User: The target is the protein with UniProt accession Q9ZU90: MKTELEEEEEEEWRSVHEVLLIVLPYLHSLFELLSMIRVSRSLRDAIRDETALWTKLVIEPPLSSRLTDDILSEFSSKSAGKLKTLILRQCLMVTNKGLRRVVDANPLITKIIVPGCSGLTPEGIMECVESLSKNNHKLETLHINGVNGFTKQHLSALYTYLSSEGTIDLEVCPKCDEVRMIPSCSRESCNQKQRKCRGCWLCIPRCAECAVCLVGSDTESQEAACGNDDVLCLECWLVLPKCRFCNKPYCTNHSSRRHEIAITDAASRPSFECEACYYRAGTNPYEVDYQI

The starting design is a 100-residue minibinder: TDQERINDYMQEANELQDEGNYELAVLMFFLAIFISREHNDKTMVAQIYNRMATLFSQMGNHELAIWWYRFALDVATELGDQETIQDVRDELERIKSQHE

In silico complex, binder last:
Amino acid sequence: MKTELEEEEEEEWRSVHEVLLIVLPYLHSLFELLSMIRVSRSLRDAIRDETALWTKLVIEPPLSSRLTDDILSEFSSKSAGKLKTLILRQCLMVTNKGLRRVVDANPLITKIIVPGCSGLTPEGIMECVESLSKNNHKLETLHINGVNGFTKQHLSALYTYLSSEGTIDLEVCPKCDEVRMIPSCSRESCNQKQRKCRGCWLCIPRCAECAVCLVGSDTESQEAACGNDDVLCLECWLVLPKCRFCNKPYCTNHSSRRHEIAITDAASRPSFECEACYYRAGTNPYEVDYQI
Amino acid sequence: TDQERINDYMQEANELQDEGNYELAVLMFFLAIFISREHNDKTMVAQIYNRMATLFSQMGNHELAIWWYRFALDVATELGDQETIQDVRDELERIKSQHE
Repeated sequence: MKTELEEEEEEEWRSVHEVLLIVLPYLHSLFELLSMIRVSRSLRDAIRDETALWTKLVIEPPLSSRLTDDILSEFSSKSAGKLKTLILRQCLMVTNKGLRRVVDANPLITKIIVPGCSGLTPEGIMECVESLSKNNHKLETLHINGVNGFTKQHLSALYTYLSSEGTIDLEVCPKCDEVRMIPSCSRESCNQKQRKCRGCWLCIPRCAECAVCLVGSDTESQEAACGNDDVLCLECWLVLPKCRFCNKPYCTNHSSRRHEIAITDAASRPSFECEACYYRAGTNPYEVDYQI
Repeated sequence: TDQERINDYMQEANELQDEGNYELAVLMFFLAIFISREHNDKTMVAQIYNRMATLFSQMGNHELAIWWYRFALDVATELGDQETIQDVRDELERIKSQHE
């Protein structure tokens, strides 16, 4: 029979284990998982042994900047071929070959979400999707916005590999006839079936933060720090933090591009510098604030 | 209520962190993060990111501490939360001076 001290240890372990079981299904990013692994050997072992966690692999900043094809293969191998959802955000070092290795090792994948992975091409995506289509397997979700060069022929072929309710985040723009992402607009007047604002980012000026169209009599666009002539509606511009030097904000999706600066007096608020202002002041590779 | 649950998790996590029970502290912080994200409470999210960063700094894992501080700074900057921004900057400078 267990002693009172052993019962207390089991109760404490059960409490940690009970909380862990509650938390684990909601941990999505690899960074969050790796953070927990570094807390204790007990958490590392529990996370390693929980195979359900590894049916979904999410890699995003900051880890995405370190992710090579070989490292991607290493982390995906933890699923033991049971990976279903692959999300790679801004993984610039991942190539067509790296993605193909993961797909070939994981024939159950139904969701591929790869925004900002500029090392991928339409042909690489096509090869991965074709490989997954074997044995009547159907892809449910394909988010490839940011991969350049998709054509109508690519899009048509991709839909033959998807399930009947499968989605691709690209479509033929009704304004320019090119394959583009077409944002939805939250303006009440645009929710009607008129679809006057239906078009890609190149055809319809839109707020970089909320995607509302900036066409019409009472819309003023504000310049964003994001680059590429990105603009904001006045409402988003007013609430977003601004660069100390040019007074331009980043949209939320680009907020990681901020360069935080030391505050030396009260007149130097707000707290960040955008990339354009940072690099215009000069390039100094030895002033990287937070290298480990 | 969910706000009371967030506050209870944060209080317990802080106490556990002070006791050096980092396993439970991290788990309690993640419980608070989950509820805070569901309610879009970015102020609380930034505070929890800051606490997570201090936890890893206390453990000597400065690489993770710096990245959790960066997450806190991103959210606090979006909000214009100057108190959190200053706190995070002070901690980042402290870590850098220890490694210089």

How does it sit?

Expert: Every structure and outcome here is a computer prediction, not a measurement. Binder helix 2 lays L24, V26, L27, F30 and L31 across a hydrophobic surface that includes target V16, V19, V23, M36 and V39. Binder F56 and M59, in helix 3, also cover V39. In helix 4, binder L64, W67, W68 and F71 gather around target F31, while binder T77 reaches target R258. Salt bridges join binder R37 to target E32 and binder E63 to target R66.

User: Call the best design so far the baseline. Are the binder substitutions M to L at position 52 and F to W at position 71 a downgrade?

Expert: No, they are predicted to be a lateral move, so the baseline stays. Position 52, in helix 3, has no steady target contact either way. Binder F71 touches target F31 and P62, whereas the larger tryptophan keeps only F31.

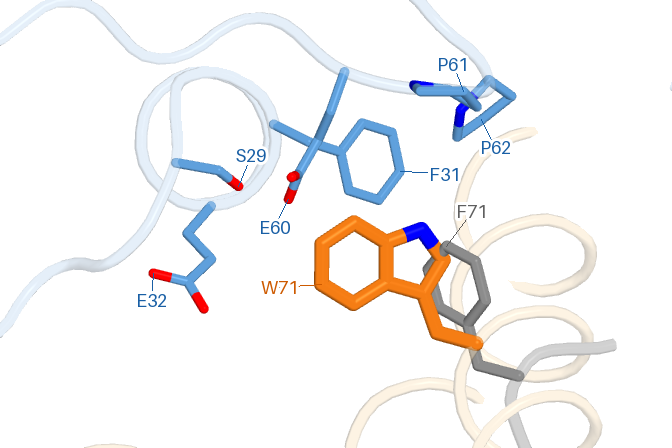
F to W at position 71, with the old side chain gray, the new one orange and target residues, including F31 and P62, blue. Each close-up shows one of several predicted models, with close polar atoms joined by dashes; the text counts only contacts that most of the models share.

User: If I drop T to D at position 77, am I missing a better binder?

Expert: No, predicted binding is about the same, so it can go. Threonine already rests against target R258. Aspartate adds a salt bridge and a backbone hydrogen bond there, but the cost of taking those charges out of water may offset the gain.

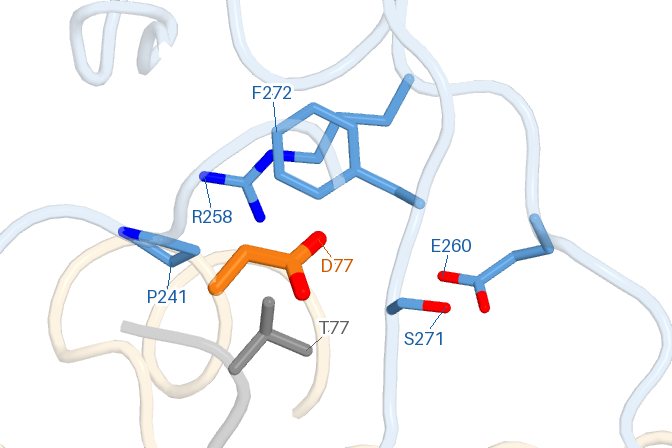
T to D at position 77, near target P241, R258 and E260.

User: With M to A at position 28 and M to L at position 52, is the complex more or less stable?

Expert: About equally stable in the prediction, and neither is kept. Alanine loses the methionine's contact from helix 2 to target V19, and binder L52 stays off the interface. That particular contact seems dispensable.

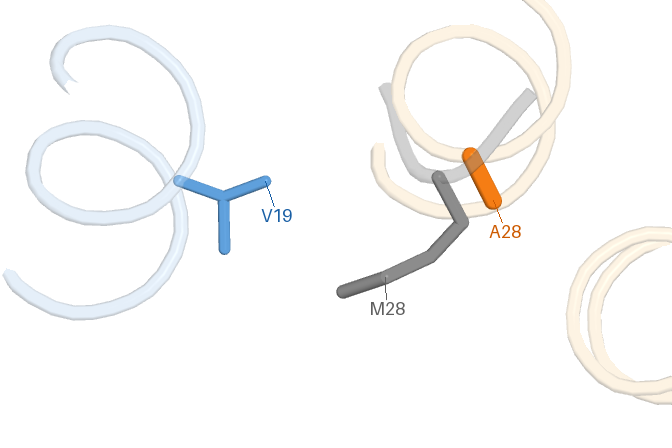
M to A at position 28, beside target V19.

User: Do Y to F at position 69 and V to L at position 75 make the binder stick better?

Expert: Yes, predicted binding improves slightly, and this becomes the baseline. Neither helix 4 position touches the target steadily before or after, so the contacts don't explain the gain.

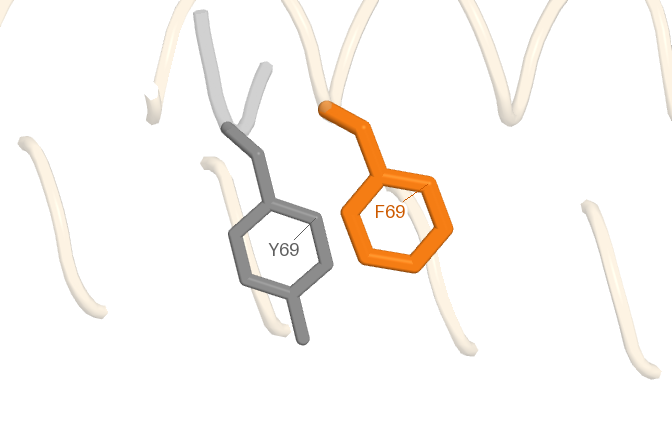
Y to F at position 69, with no target residue close enough to draw.

User: The next round has I to L at position 33, M to L at position 52, F to Y at position 69 and L to V at position 75. Is that a better binder?

Expert: Yes, it is predicted to be better and becomes the baseline, with the previous round's substitutions undone. Binder L33, in helix 2, grazes target E32, where isoleucine has no steady contact. The other three positions stay off the interface, while binder L31 gains target V19 and binder L64 gains target S35. The new leucines may help the helices settle, but no single substitution can take the credit.

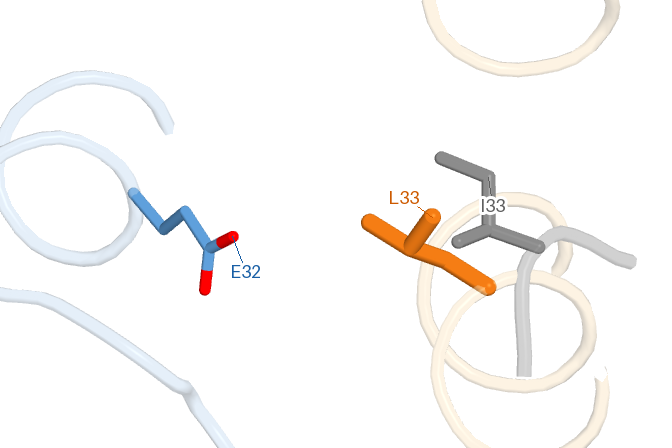
I to L at position 33, beside target E32.

User: How does the variant with F to L at position 71 and K to E at position 96 compare in affinity?

Expert: Its predicted affinity closely matches the baseline, which stays. Leucine, like tryptophan, holds target F31 and loses P62, suggesting that position 71 tolerates several large hydrophobic side chains. Position 96, in helix 5, has no steady contact with either charge.

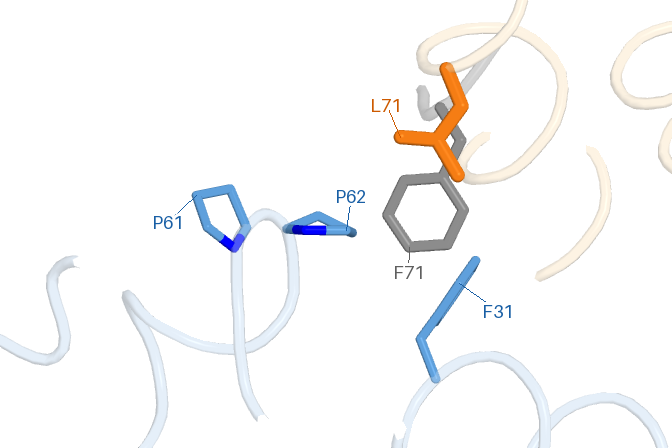
F to L at position 71, near target F31, P61 and P62.

User: Should L to I at position 33 with N to D at position 61 count as a downgrade?

Expert: Yes, a predicted downgrade, so neither is kept. Binder N61, in a loop, only brushes target R38, and aspartate turns that into a salt bridge. However, binder positions 33 and 68 both lose touch with target E32. A favorable-looking charge pair is not enough to carry this combination.

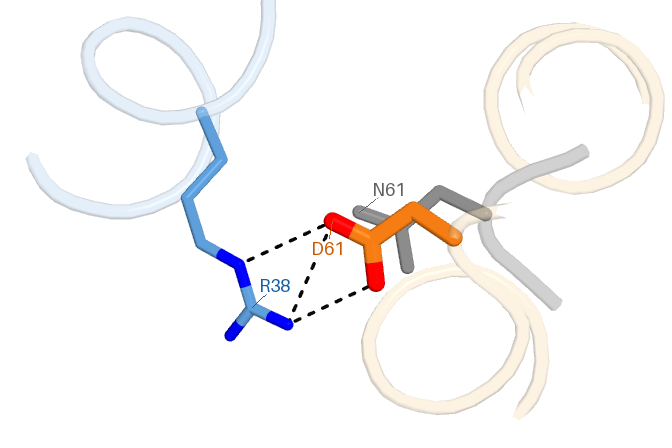
N to D at position 61, beside target R38.

User: I'm tempted to skip L to I at position 33 with R to L at position 70. Would I miss a better binder?

Expert: No, drop it, as predicted binding declines. Position 70, in helix 4, has no steady contact either way, and binder positions 33 and 68 again lose target E32. Isoleucine is the shared suspect, though it is not tested alone.

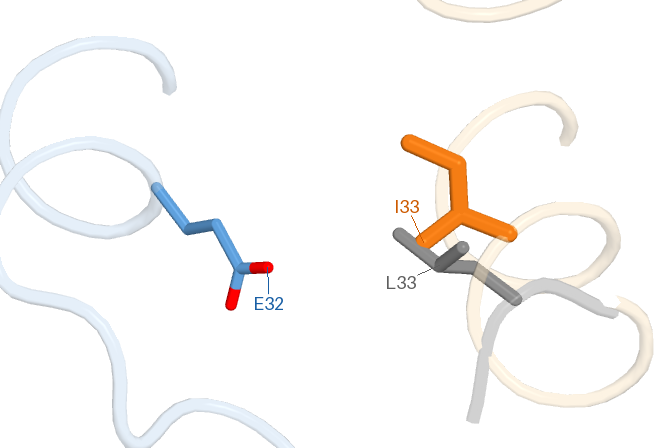
L to I at position 33, beside target E32.

User: Would F to M at position 30 with L to I at position 33 make the complex more or less stable?

Expert: Less stable, by prediction, so the baseline holds. The ring of binder F30 spans target V23, L27, E32 and M36, while methionine reaches only the last two. Losing that hydrophobic coverage plausibly hurts, but isoleucine also gives up the light touch on target E32, so the blame cannot be divided.

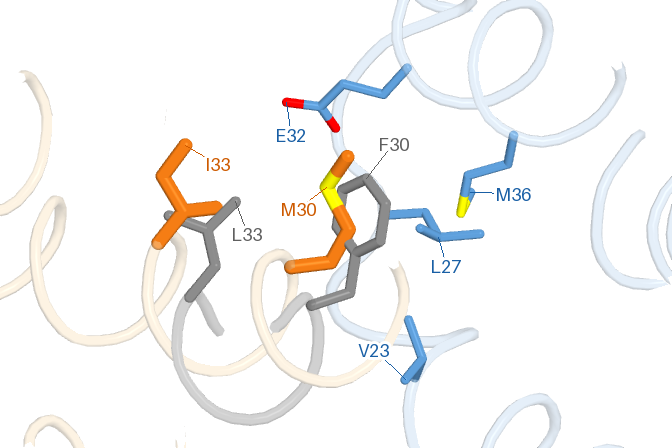
F to M at position 30 and L to I at position 33, with target V23, L27, E32 and M36.

User: Does L to M at position 33, alone, improve binding?

Expert: No, modelled binding gets worse, and leucine stays. Both side chains graze target E32, although binder W68 loses its contact with that residue. With so little direct contact, leucine's shape may matter for seating its neighbors in a way that flexible methionine and beta-branched isoleucine do not reproduce.

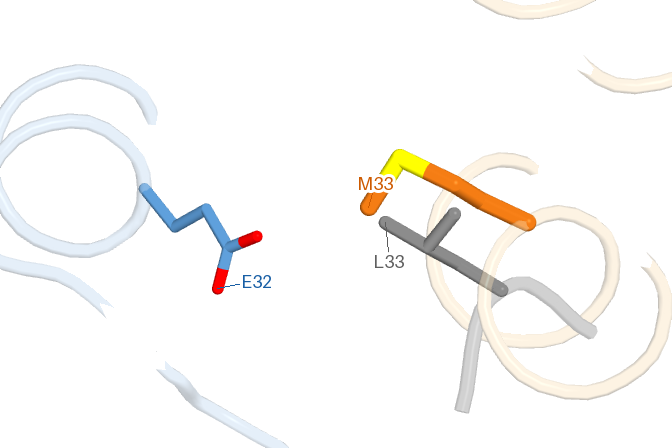
L to M at position 33, beside target E32.

User: Is the version with N to E at position 61 and L to F at position 64 a better binder than the baseline?

Expert: Yes, it is predicted to be better, and both carry forward. Where asparagine hardly reaches target R38, glutamate lies along it and forms a salt bridge. Phenylalanine keeps leucine's contacts with target F31, S35 and R38 and adds L34. A complementary charge and a broader hydrophobic face both seem suited to this patch, though their contributions are not separated.

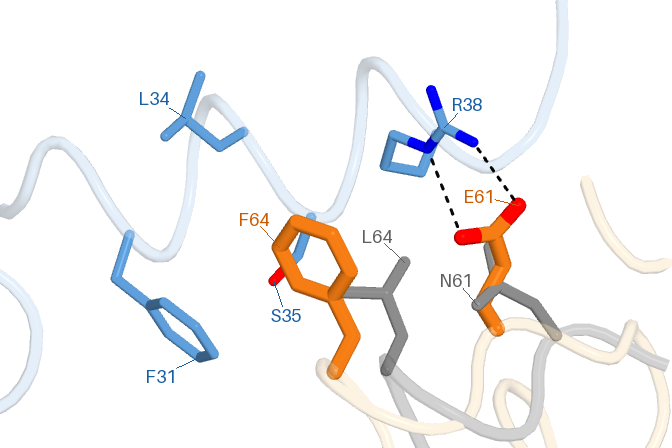
N to E at position 61 and L to F at position 64, with target F31, L34, S35 and R38.

User: How does affinity compare after I to F at position 85 and K to E at position 96?

Expert: Computed affinity is close to the baseline's, so neither is adopted. In helix 5, phenylalanine reaches target P270 where isoleucine has no steady partner, and position 96 still has none. The binder also shifts on the target, gaining some helix 2 contacts and losing others, which may cancel out.

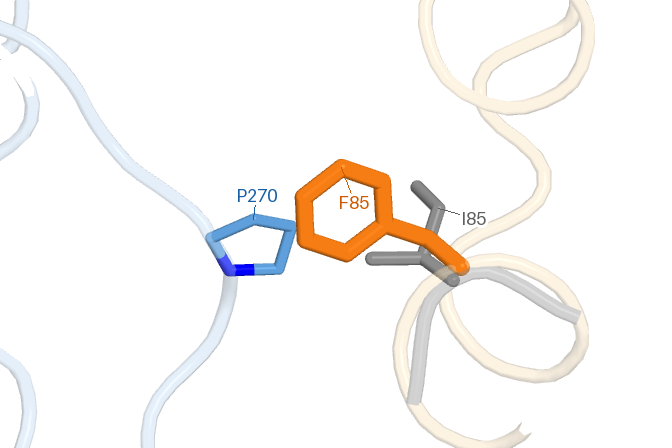
I to F at position 85, near target P270, with the old binder laid onto the new pose.

User: Are L to I at position 33, E to N at position 61 and F to I at position 64 a downgrade?

Expert: Yes, the prediction is a downgrade, and the baseline stands. Asparagine trades the salt bridge with target R38 for a hydrogen bond to its backbone. Binder I64 keeps target S35 and R38 but loses the hydrophobic F31 and L34. Position 33 has no steady contact in either design. The thinner coverage fits the decline, though any of the three could contribute.

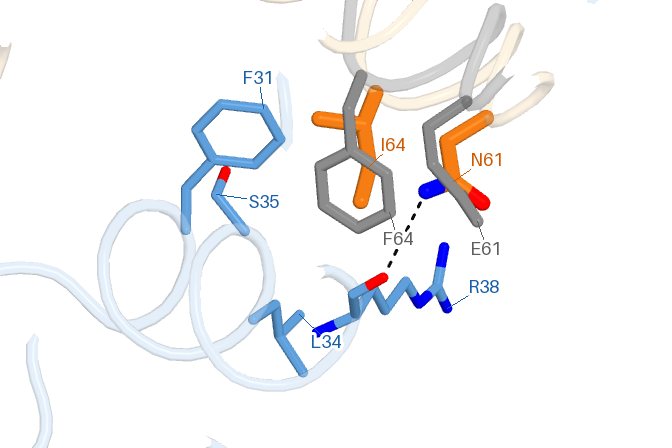
E to N at position 61 and F to I at position 64, with target F31, L34, S35 and R38.

User: Would leaving out W to Y at position 67 with G to D at position 80 cost me a better binder?

Expert: No, leave it out, since binding is expected to decline. Tyrosine keeps tryptophan's contacts with target F31 and P62, adds L63 and hydrogen-bonds to R66. Aspartate replaces a loop glycine with no steady contact, touching target P241 and pairing with R258, but it also sits near the negative E260. That repulsion, or the loss of glycine's flexibility or tryptophan's broad ring, may outweigh the added contacts.

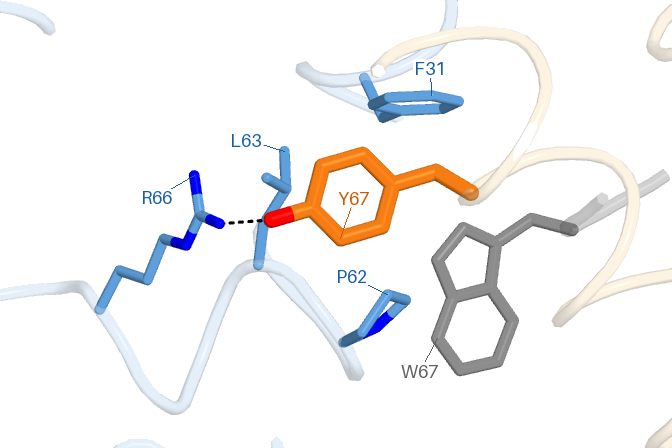
W to Y at position 67, with target F31, P62, L63 and R66.

User: If L to I at position 33 and E to N at position 61 go in, is the complex more or less stable?

Expert: It is modelled as less stable, so neither stays. Position 33 remains off the target, while asparagine reduces the salt bridge with target R38 to a glancing touch. Binder F64 is still present, so it evidently cannot make up for these two substitutions.

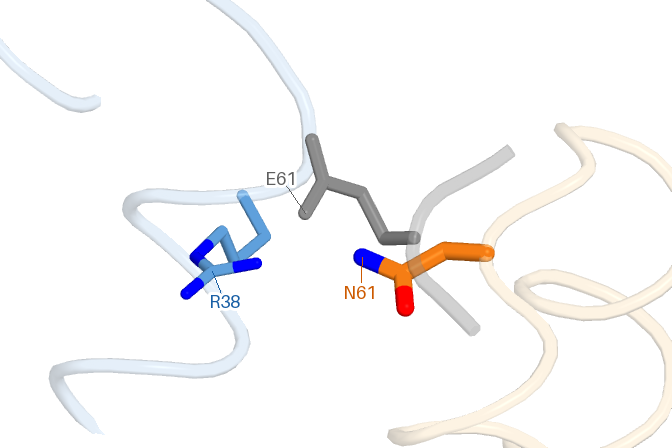
E to N at position 61, beside target R38.

User: Do M to L at position 59, T to S at position 77 and K to E at position 96 help the binder stick?

Expert: Yes, predicted binding improves slightly, and all three enter the baseline. Leucine covers target V39 as methionine does. Serine keeps threonine's contact with target R258 and adds a hydrogen bond to E260. Binder E96 has no steady partner, but elsewhere in helix 5, Q82 gains target I263 and I85 gains target E260. The smaller serine may let this edge fit more closely, although its effect is not isolated.

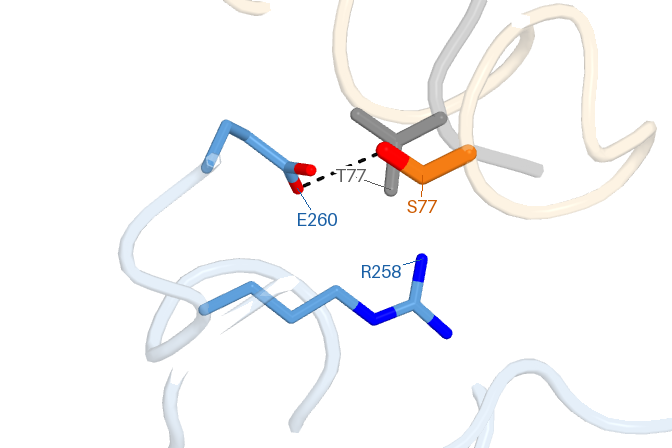
T to S at position 77, with target R258 and E260.

User: Is the version with I to R at position 35 and I to E at position 66 a better binder?

Expert: No, it is predicted to be poorer and is set aside. These positions, in helices 2 and 4, have no steady target contact before or after. Yet the binder shifts, with its L27 losing target V23 and its W68 losing target E32. Replacing hydrophobic side chains with charges may disturb the binder's own packing.

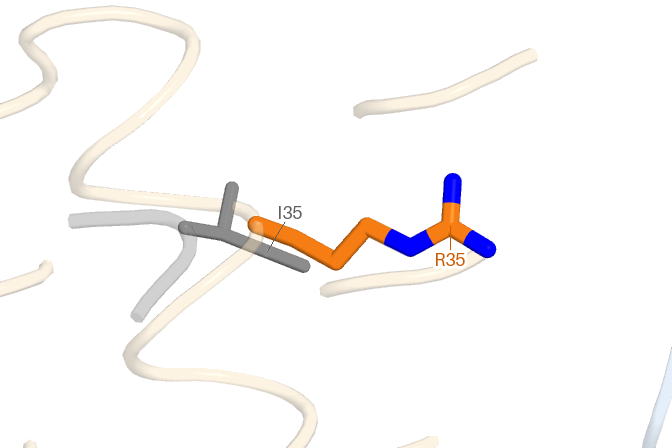
I to R at position 35, with no target residue near enough to draw.

User: How does affinity fare with R to E at position 5, R to Q at position 70 and S to T at position 77?

Expert: Predicted affinity falls short of the baseline, which stays. Position 5, in helix 1, has no steady contact either way. Binder Q70 gains a hydrogen bond to target R66 that arginine lacks, but binder E63 loses its salt bridge there. Threonine makes a backbone hydrogen bond with target R258 and gives up serine's bond to target E260. Either exchange could be unfavorable.

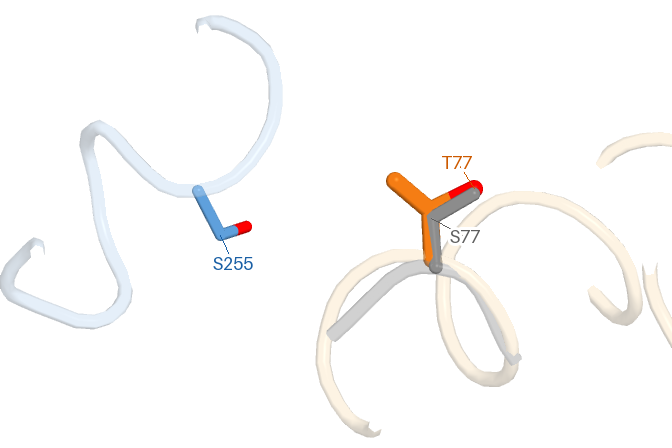
S to T at position 77, near target S255, with the old binder laid onto the new pose.

User: Is a round with I to R at position 35, S to T at position 77 and I to F at position 85 a downgrade?

Expert: No, it is essentially a lateral move in the prediction, and the baseline is unchanged. Position 35 stays off the interface. Threonine keeps target R258 and exchanges E260 for P241, while position 85 moves from target E260 to P270. Since binder R35 and T77 are tolerated here, their earlier companions may explain those declines, unless binder F85 is compensating.

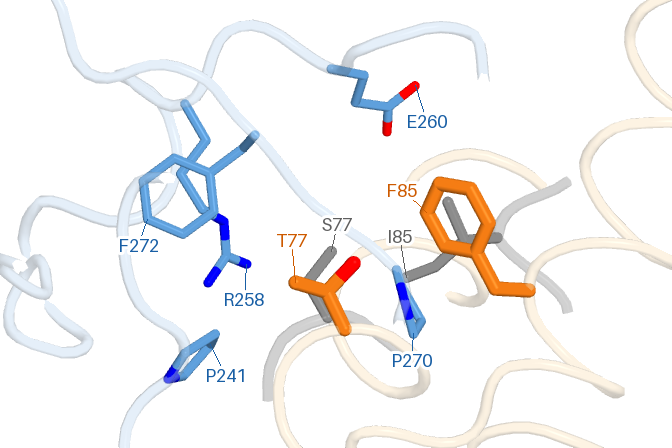
S to T at position 77 and I to F at position 85, with target P241, R258, E260 and P270.

User: Which design comes out best?

Expert: The baseline that carries L33, L52, L59, E61, F64, S77 and E96, which is predicted to bind far better than the start: TDQERINDYMQEANELQDEGNYELAVLMFFLALFISREHNDKTMVAQIYNRLATLFSQLGEHEFAIWWYRFALDVASELGDQETIQDVRDELERIESQHE

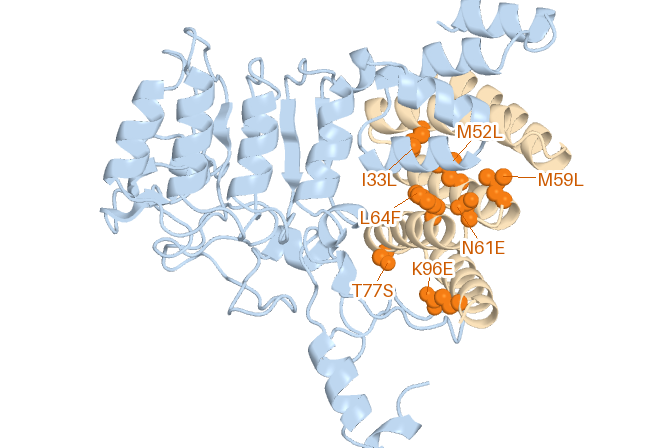
The whole final complex, with the target pale blue, the binder pale orange and side chains that differ from the start as orange spheres.

User: What does this target want from a binder?

Expert: The predictions favor a hydrophobic center with complementary polar edges. Binder L24, V26, L27, F30 and L31 cover the target surface around V16, V23 and M36, while binder F56 and L59 meet target V39. Aromatic binder residues F64, W67, W68 and F71 surround target F31, with position 71 apparently accepting other large hydrophobic residues.

At the edges, the favored design pairs binder R37 with target E32, and binder glutamates 61 and 63 with target R38 and R66. Serine at position 77 offers target E260 a hydrogen bond, though any advantage looks slight. Leucine is preferred at position 33 despite making little or no contact.

The predictions argue against methionine at position 33. Less certainly, because the substitutions come in groups, they also disfavor isoleucine there, giving up the rings at 30 and 64, returning to asparagine at 61, and placing an acid at 66 or 80. An extra salt bridge alone does not ensure better predicted binding.